# Mutating a nanobody against a pentapeptide repeat protein

A phenylalanine sits in a surface loop of a pentapeptide repeat protein from Synechococcus sp., its ring near a valine, a leucine and several aspartates. This patch is the site for our binder, a nanobody.

Target sequence (possibly one domain of the protein): MKEQHSWQSGTNPMNYSTEQTSVEELSKEIREHTGERVVLEGADLGEAKLSNTDLSNANLREADLGIADLTFANLREADLRGANLFGADLRGADLGGADLRGADLVGADLTFADLTFADLRGADLCLADVFGARNLTHEQLTEALLCNTVLPTGISLDPNRDCEG

Starting nanobody: QVQLQESGGGLVQSGGSLRLSCAASRNISELHQMGWYRQAPGNQRELVASITKGGNIQYVDSVKGRFTISRDIAENTVYLQMNSLNPEDTAVYYCKGIELLRRPYEEYWGKGTQVTVSS

Structure prediction before any mutation:
């Protein structure tokens, strides 16, 4: 039996964690939701077309968003811990306050994303393009992984700090 | 598979210039990142410059203002213009390309070209 969790007080979340629908159908449901926090823990959203989608406060823990189009998505305060964002297109996305601990952002395009107060501890930013990202600080990157990472102007960290080799 | 072939290395006097070329066997606009690395004897291979698919560029601090990475998509070629060379730039220079597949990503390396800067 698949397990799903819906613990948000005060609302009835839209829970997709155990859905056995195609990525296309799941993406449609996500794009059409209104006013409700979505629960997508562990969901398979590889290559999903989620541009401009409201995923604020979403539970995306360990979701597979590899190669997904998340351009201009609202991910404010989303829980993305351990999510697979390998090669995801996050150009211009709002990640303000998002929890990205341990997320796989290898090769993700974060250009011009808003990273205000995002938690990047343990996130893998190898090959990520973070050019032009807004409000990203030195401190947010202290415990991220950097290898072949394109960093915003004004960040003086070594973009190859964590390469193995 | 992407094959990378460097050219343009050689011997040059301090203060001189060289232009390295890296020809790719496939359309470079589809590679996530291309770059130049160098390895001097006794040292680890280090990034010199990289350019992303979107055209965003990084340089290691020791070459900023002296080296310029560029690409010609029509010719499937990445260049490194090296000006104001000094003996510390002596190394084998390698071209690297990265192809981001869903899993795993691929790294392609050229065989390297020697750059030697005499004092």
């Amino acid at each position: 039996m698949k397990e799903q969790h819906s613990w948000q007080s005060g609302t009835n979340p839209m829970n997709y964690s155990t859905e056995q629908t195609s990525v296309e159908e799941l993406s449609k449901e996500i794009r059409e939701h209104t006013g409700e926090r979505v629960v997508l823990e562990g969901a398979d959203l590889g290559e999903a077309k989620l541009s401009n989608t409201d995923l604020s406060n979403a539970n995306l823990r360990e979701a597979d968003l590899g190669i997904a189009d998340l351009t201009f998505a609202n991910l404010r305060e989303a829980d993305l811990r351990g999510a697979n964002l390998f090669g995801a297109d996050l150009r211009g996305a709002d990640l303000g306050g998002a929890d990205l601990r341990g997320a796989d952002l290898v090769g993700a395009d974060l250009t011009f994303a808003d990273l205000t107060f995002a938690d990047l501890r343990g996130a893998d930013l190898c090959l990520a393009d973070v050019f032009g990202a807004r409000n990203l600080t030195h401190e947010q990157l202290t415990e991220a992984l950097l290898c072949n990472t394109v960093l915003p102007t004004g960040i003086s960290l070594d973009p190859n700090r964590d390469c193995e080799g | 598979q992407v094959q990378l072939q460097e050219s343009g290395g050689g011997l040059v006097q301090s203060g001189g210039s060289l232009r390295l070329s890296c020809a790719a066997s496939r359309n470079i606009s589809e590679l996530h990142q291309m770059g130049w690395y160098r390895q001097a004897p006794g040292n680890q291979r280090e990034l010199v410059a990289s350019i992303t698919k979107g055209g965003n560029i990084q340089y290691v601090d020791s070459v900023k203002g002296r080296f310029t990475i560029s690409r010609d998509i029509a010719e499937n070629t990445v260049y490194l213009q090296m000006n104001s060379l000094n003996p510390e730039d002596t190394a084998v220079y390698y071209c690297k390309g990265i192809e981001l597949l869903r899993r795993p990503y691929e790294e392609y390396w050229g065989k390297g070209t020697q750059v030697t800067v005499s004092s």

Nothing here was measured: both the structures and the outcomes are computed. Numbering is sequential along each chain, not by an antibody scheme.

At the start, the binder's CDR3 loop covers target F86, V106, G107 and L127, with H32 of CDR1 alongside. In CDR2, T52 and N56 hydrogen-bond to target D129, while framework Y37 does so to target N148. Each mutation is made on the binder and compared with the current lead, the best design so far.

## P104Q

What does glutamine do in place of this CDR3 proline?

Prediction: Affinity is about the same. P104 has no lasting contact with the target, and Q104 only grazes target F86. The starting design remains the current lead.

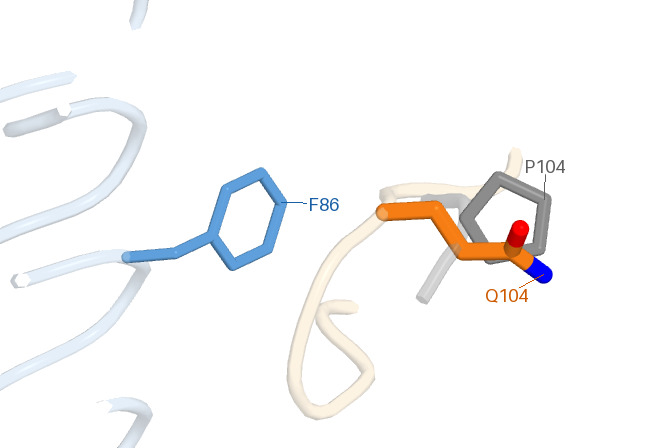
P104Q beside target F86, with the old side chain gray, the new one orange and target residues blue. Only one of the repeated predictions is pictured each time, with dashes for its possible hydrogen bonds; the discussion ignores those that don't recur across predictions.

## L101W

How does tryptophan fare at position 101 of CDR3?

Prediction: A large loss. L101 only brushes target F86, yet the mutant has no reliable binding pose. The bulky ring may disturb the loop, but so faint a contact does not explain the result.

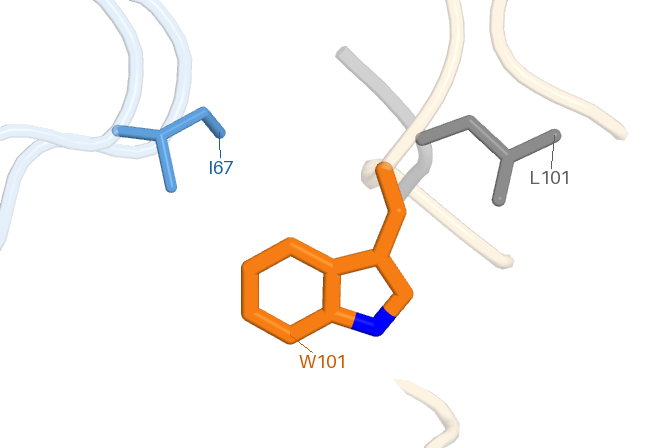
L101W with target I67.

## H32Y

What happens when the CDR1 histidine becomes tyrosine?

Prediction: Affinity is much lower. H32 rests on target G107 and hydrogen-bonds to the backbone of L127; with Y32, the placement of the binder is uncertain. The longer tyrosine probably cannot make that bond from the same snug position.

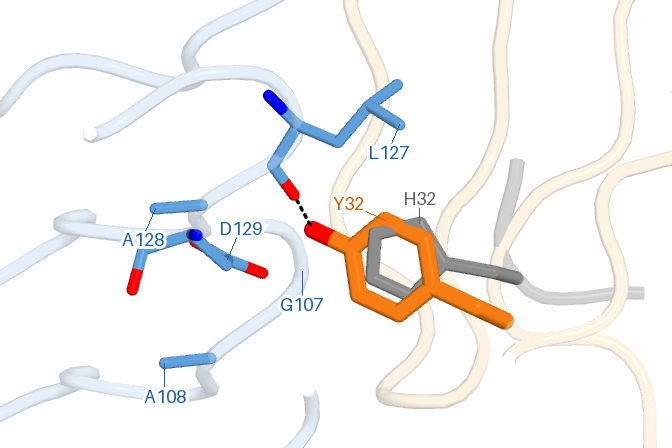
H32Y with target G107, L127 and D129.

## Q33I

How does isoleucine compare with glutamine next door in CDR1?

Prediction: The mutation brings a loss. Q33 lightly touches target L127 and N148, and the mutant gives no dependable pose. A branched, nonpolar side chain may be a poor neighbour for the amide of N148.

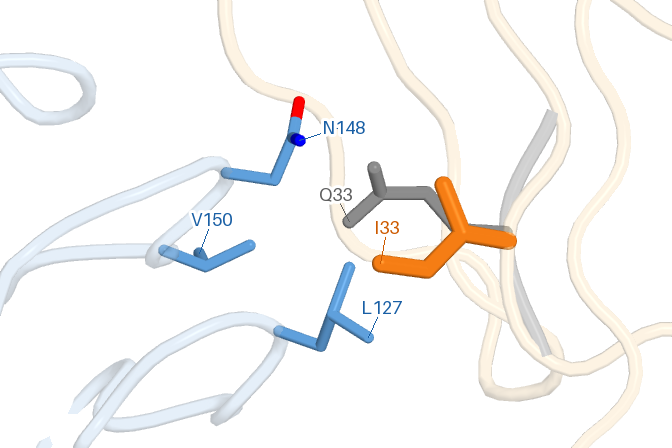
Q33I with target L127, N148 and V150.

## N56L

What does leucine do at position 56 of CDR2?

Prediction: Affinity is far lower, with no trustworthy pose. N56 hydrogen-bonds to target D129 and lies against both D129 and F131. Leucine is similar in size but cannot donate that bond, a likely cause.

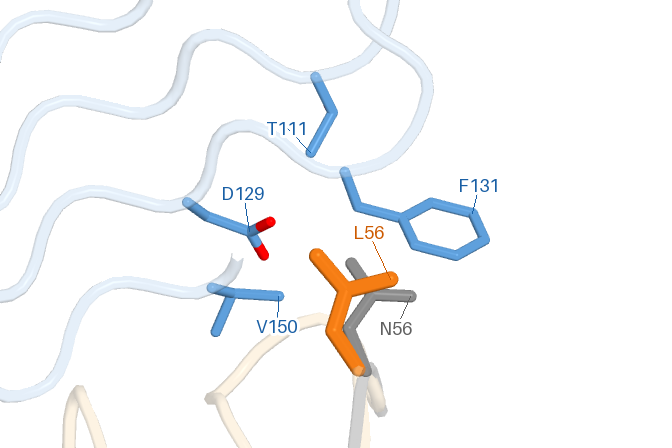
N56L, laid onto the earlier design's pose, with target D129 and F131.

## N56Y

And tyrosine at the same position?

Prediction: A large loss, and the binder's placement is unresolved. Tyrosine could in principle pair with the ring of target F131, but its hydroxyl probably reaches too far to replace the N56 bond to D129.

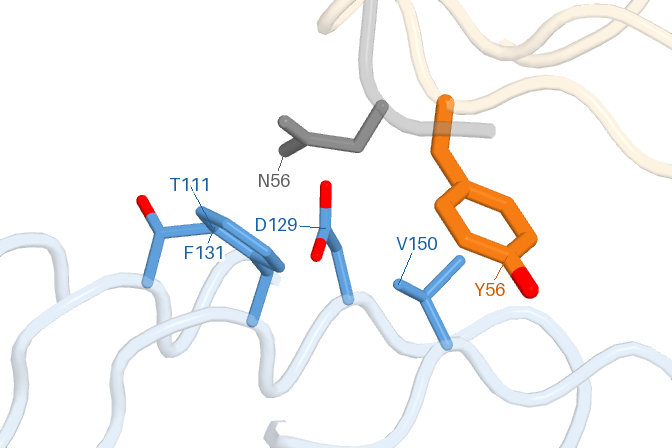
N56Y with target D129 and F131.

## I57A

What follows from shortening this CDR2 isoleucine to alanine?

Prediction: Affinity is higher. I57 makes no persistent target contact and A57 just grazes target V150, so the contacts leave the gain unexplained. I57A is carried forward as the current lead.

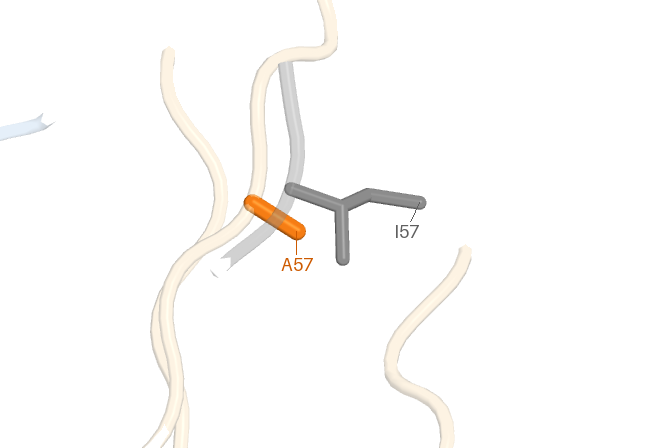
I57A, with no target residue close enough to be drawn.

## Q58N

What is the effect of a shorter amide at position 58 of CDR2?

Prediction: Essentially no change. In the current lead, Q58 sits against target N148 and V150, whereas N58 hydrogen-bonds to N148. The exchange seems roughly even, and Q58 stays.

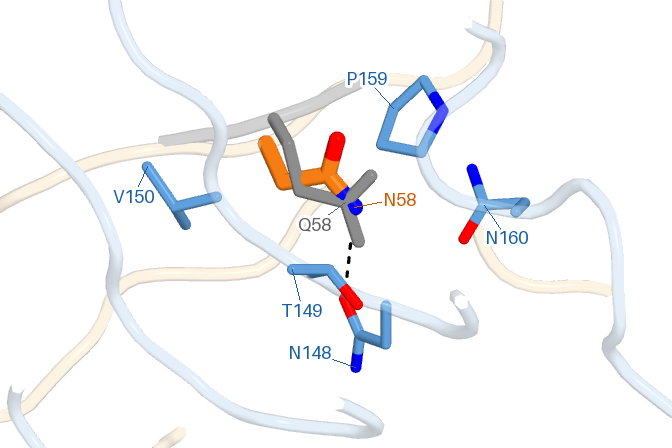
Q58N with target N148, V150 and P159.

## L100S

How does serine compare with leucine at position 100 of CDR3?

Prediction: Affinity falls sharply. L100 nestles against target F86 and G107, while the mutant has no convincing pose. Small, polar serine presumably leaves this nonpolar surface uncovered.

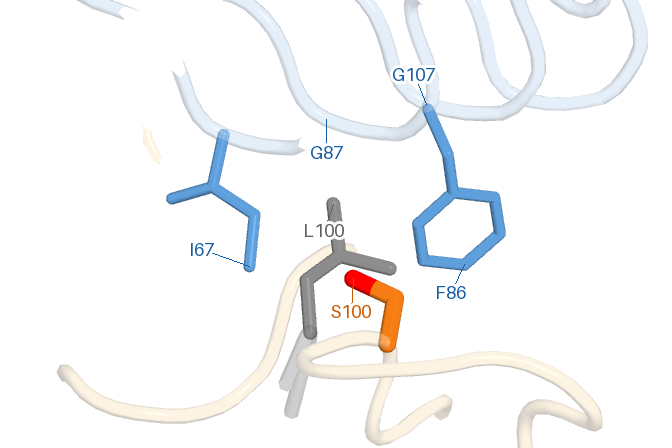
L100S with target F86 and G107.

## S50A

What happens when this CDR2 serine becomes alanine?

Prediction: Affinity is lower. S50 has a faint contact with target N148, and A50 keeps no regular contact. Binder Y105 also comes away from target F86, so the cost may be partly indirect.

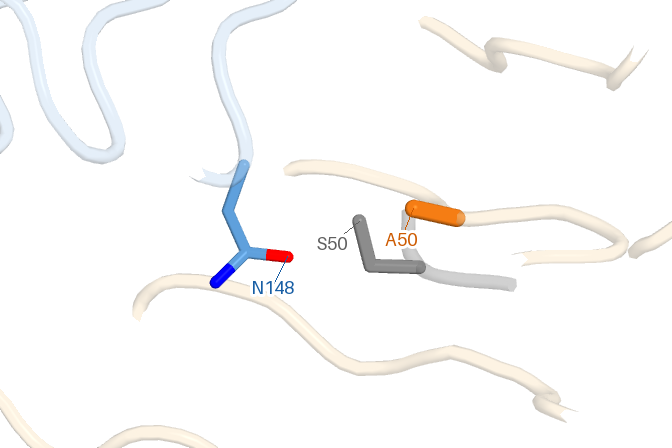
S50A with target N148.

## N56S

How does a small polar residue fare at position 56?

Prediction: The loss is large, and no clear pose emerges. Serine can donate a hydrogen bond, but it may be too short to engage target D129 and F131 as asparagine does.

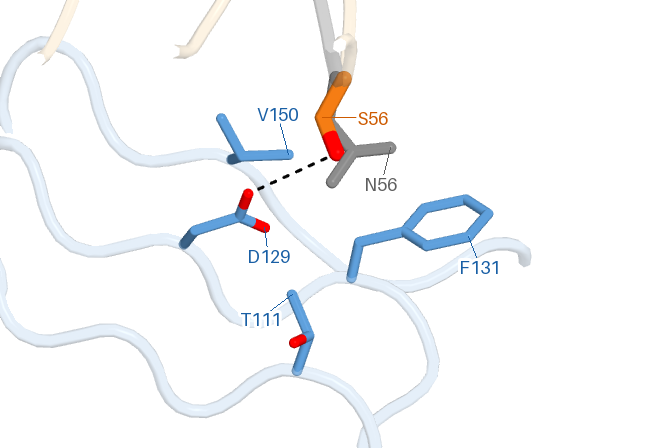
N56S with target D129 and F131.

## L101F

What does phenylalanine do at position 101?

Prediction: Much lower affinity. L101 skims target I67 and F86 in the current lead, and F101 skims only F86. That small difference does not account for the loss, though the tryptophan result also suggests that aromatic rings fit badly here.

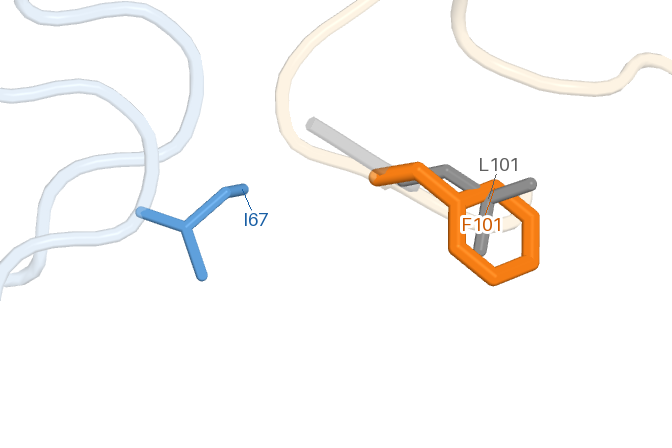
L101F with target I67.

## I98L

What changes when this CDR3 isoleucine becomes its isomer, leucine?

Prediction: A loss in affinity. Both side chains lie against target L127, but in the mutant, binder H32 loses its contact with G107 and its bond to the L127 backbone. Isoleucine's branching may help hold the histidine in place.

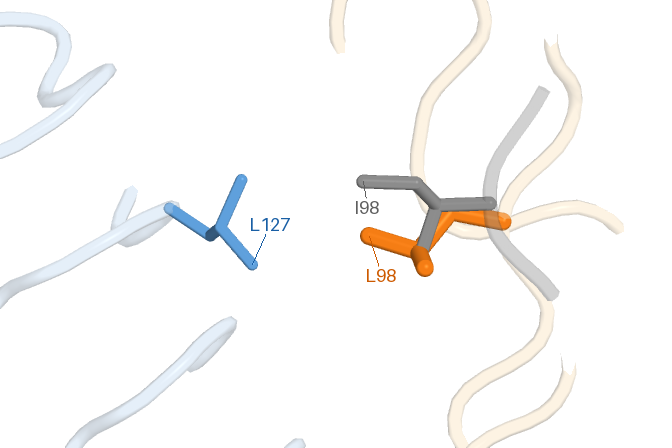
I98L with target L127.

## G54R

What does arginine do in place of this CDR2 glycine?

Prediction: A gain. G54 has no stable contact, whereas R54 forms a salt bridge with target D109 and lies against D109 and R91, despite sharing the charge of R91. Binder Q33 and S50 also acquire hydrogen bonds to target N148. These new polar contacts probably outweigh any repulsion, and G54R joins I57A in the current lead.

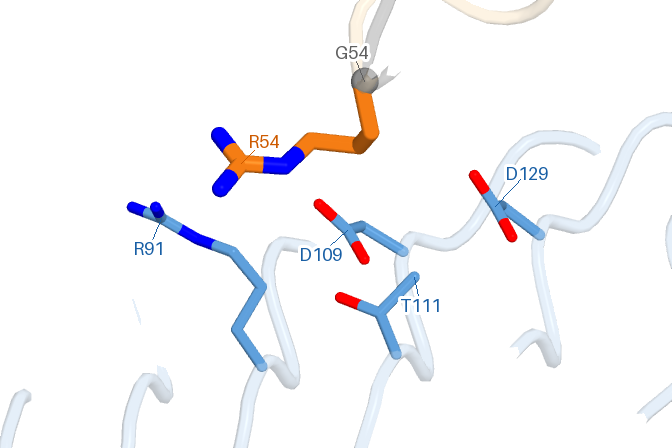
G54R with target R91 and D109.

## S50L

How does leucine fare at position 50?

Prediction: Affinity is higher. S50 now hydrogen-bonds to target N148, and L50 presses against that residue instead. Binder Q33 switches its bond to the backbone of N148, and Q58 loses a bond to N148. Binder L47 meets target N160, and binder T52 meets target V150.

Given the loss with alanine, filling this space seems more useful than keeping a hydroxyl. S50L is added to the current lead.

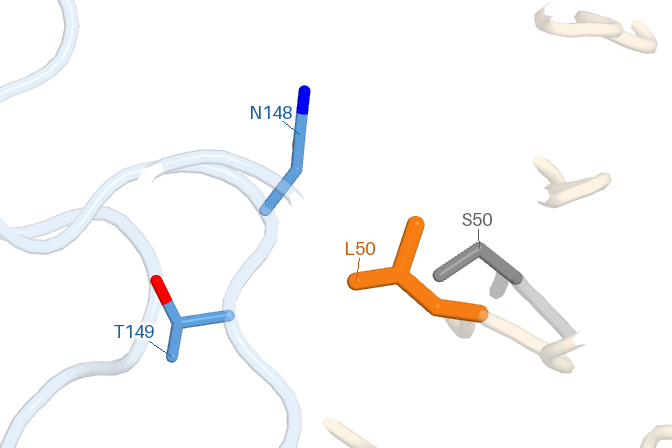
S50L with target N148 and T149.

## N56M

What about flexible methionine at position 56?

Prediction: A large loss. M56 keeps the contact with target F131 but gives up the packing and hydrogen bond to D129, and binder T52 stops packing there too. A new bond from binder Q58 to the backbone of target T149 does not compensate. All four replacements suggest that D129 favors an amide with asparagine's reach.

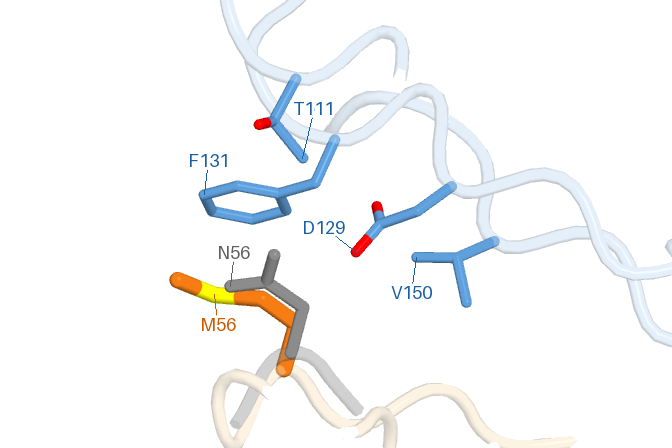
N56M with target D129 and F131.

## R54H

How does histidine compare with arginine at position 54?

Prediction: Affinity is about level. In the current lead, R54 makes salt bridges with target D89 and D109 while lying against the positive R91. H54 simply hydrogen-bonds to D109, perhaps shedding repulsion along with attraction. R54 stays.

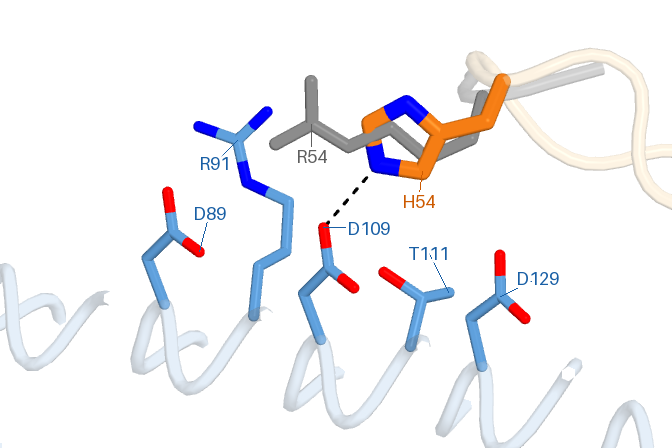
R54H with target D89, R91 and D109.

## The final design

The best design combines S50L, G54R and I57A. Its predicted affinity is far higher than that of the starting nanobody, and its interface is modelled with confidence.

Final nanobody: QVQLQESGGGLVQSGGSLRLSCAASRNISELHQMGWYRQAPGNQRELVALITKRGNAQYVDSVKGRFTISRDIAENTVYLQMNSLNPEDTAVYYCKGIELLRRPYEEYWGKGTQVTVSS

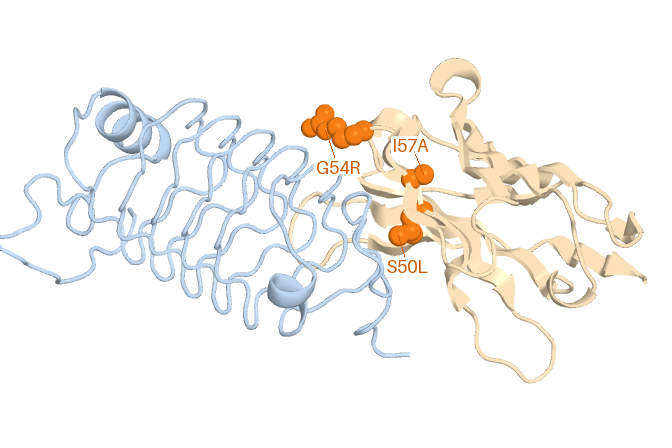
The final complex, with the target pale blue, the binder pale orange and side chains that differ from the start as orange spheres.

## What this target wants from a binder

Over target F86, V106, G107 and L127, the predictions favor closely fitted nonpolar side chains: leucine at binder position 100 and isoleucine at 98, with H32 bonding to the L127 backbone. Binder Y105 and R103 also cover this patch in the final model, where R103 pairs with target D104, but neither was mutated.

At the target's aspartates, the predictions favor well-placed hydrogen-bond donors. Binder N56, alongside T52, serves D129, and arginine or histidine at 54 serves D109. Around target N148, they favor leucine at 50 and glutamine at 33, with Y37 adding a hydrogen bond. Alanine is preferred to isoleucine at 57, and the changes tried at 58 and 104 make little difference.

The predictions argue most strongly against replacing N56, putting aromatic rings at 101 or tyrosine at 32, and shrinking L100 to serine. Isoleucine at 33, alanine at 50 and leucine at 98 carry smaller but clear predicted losses.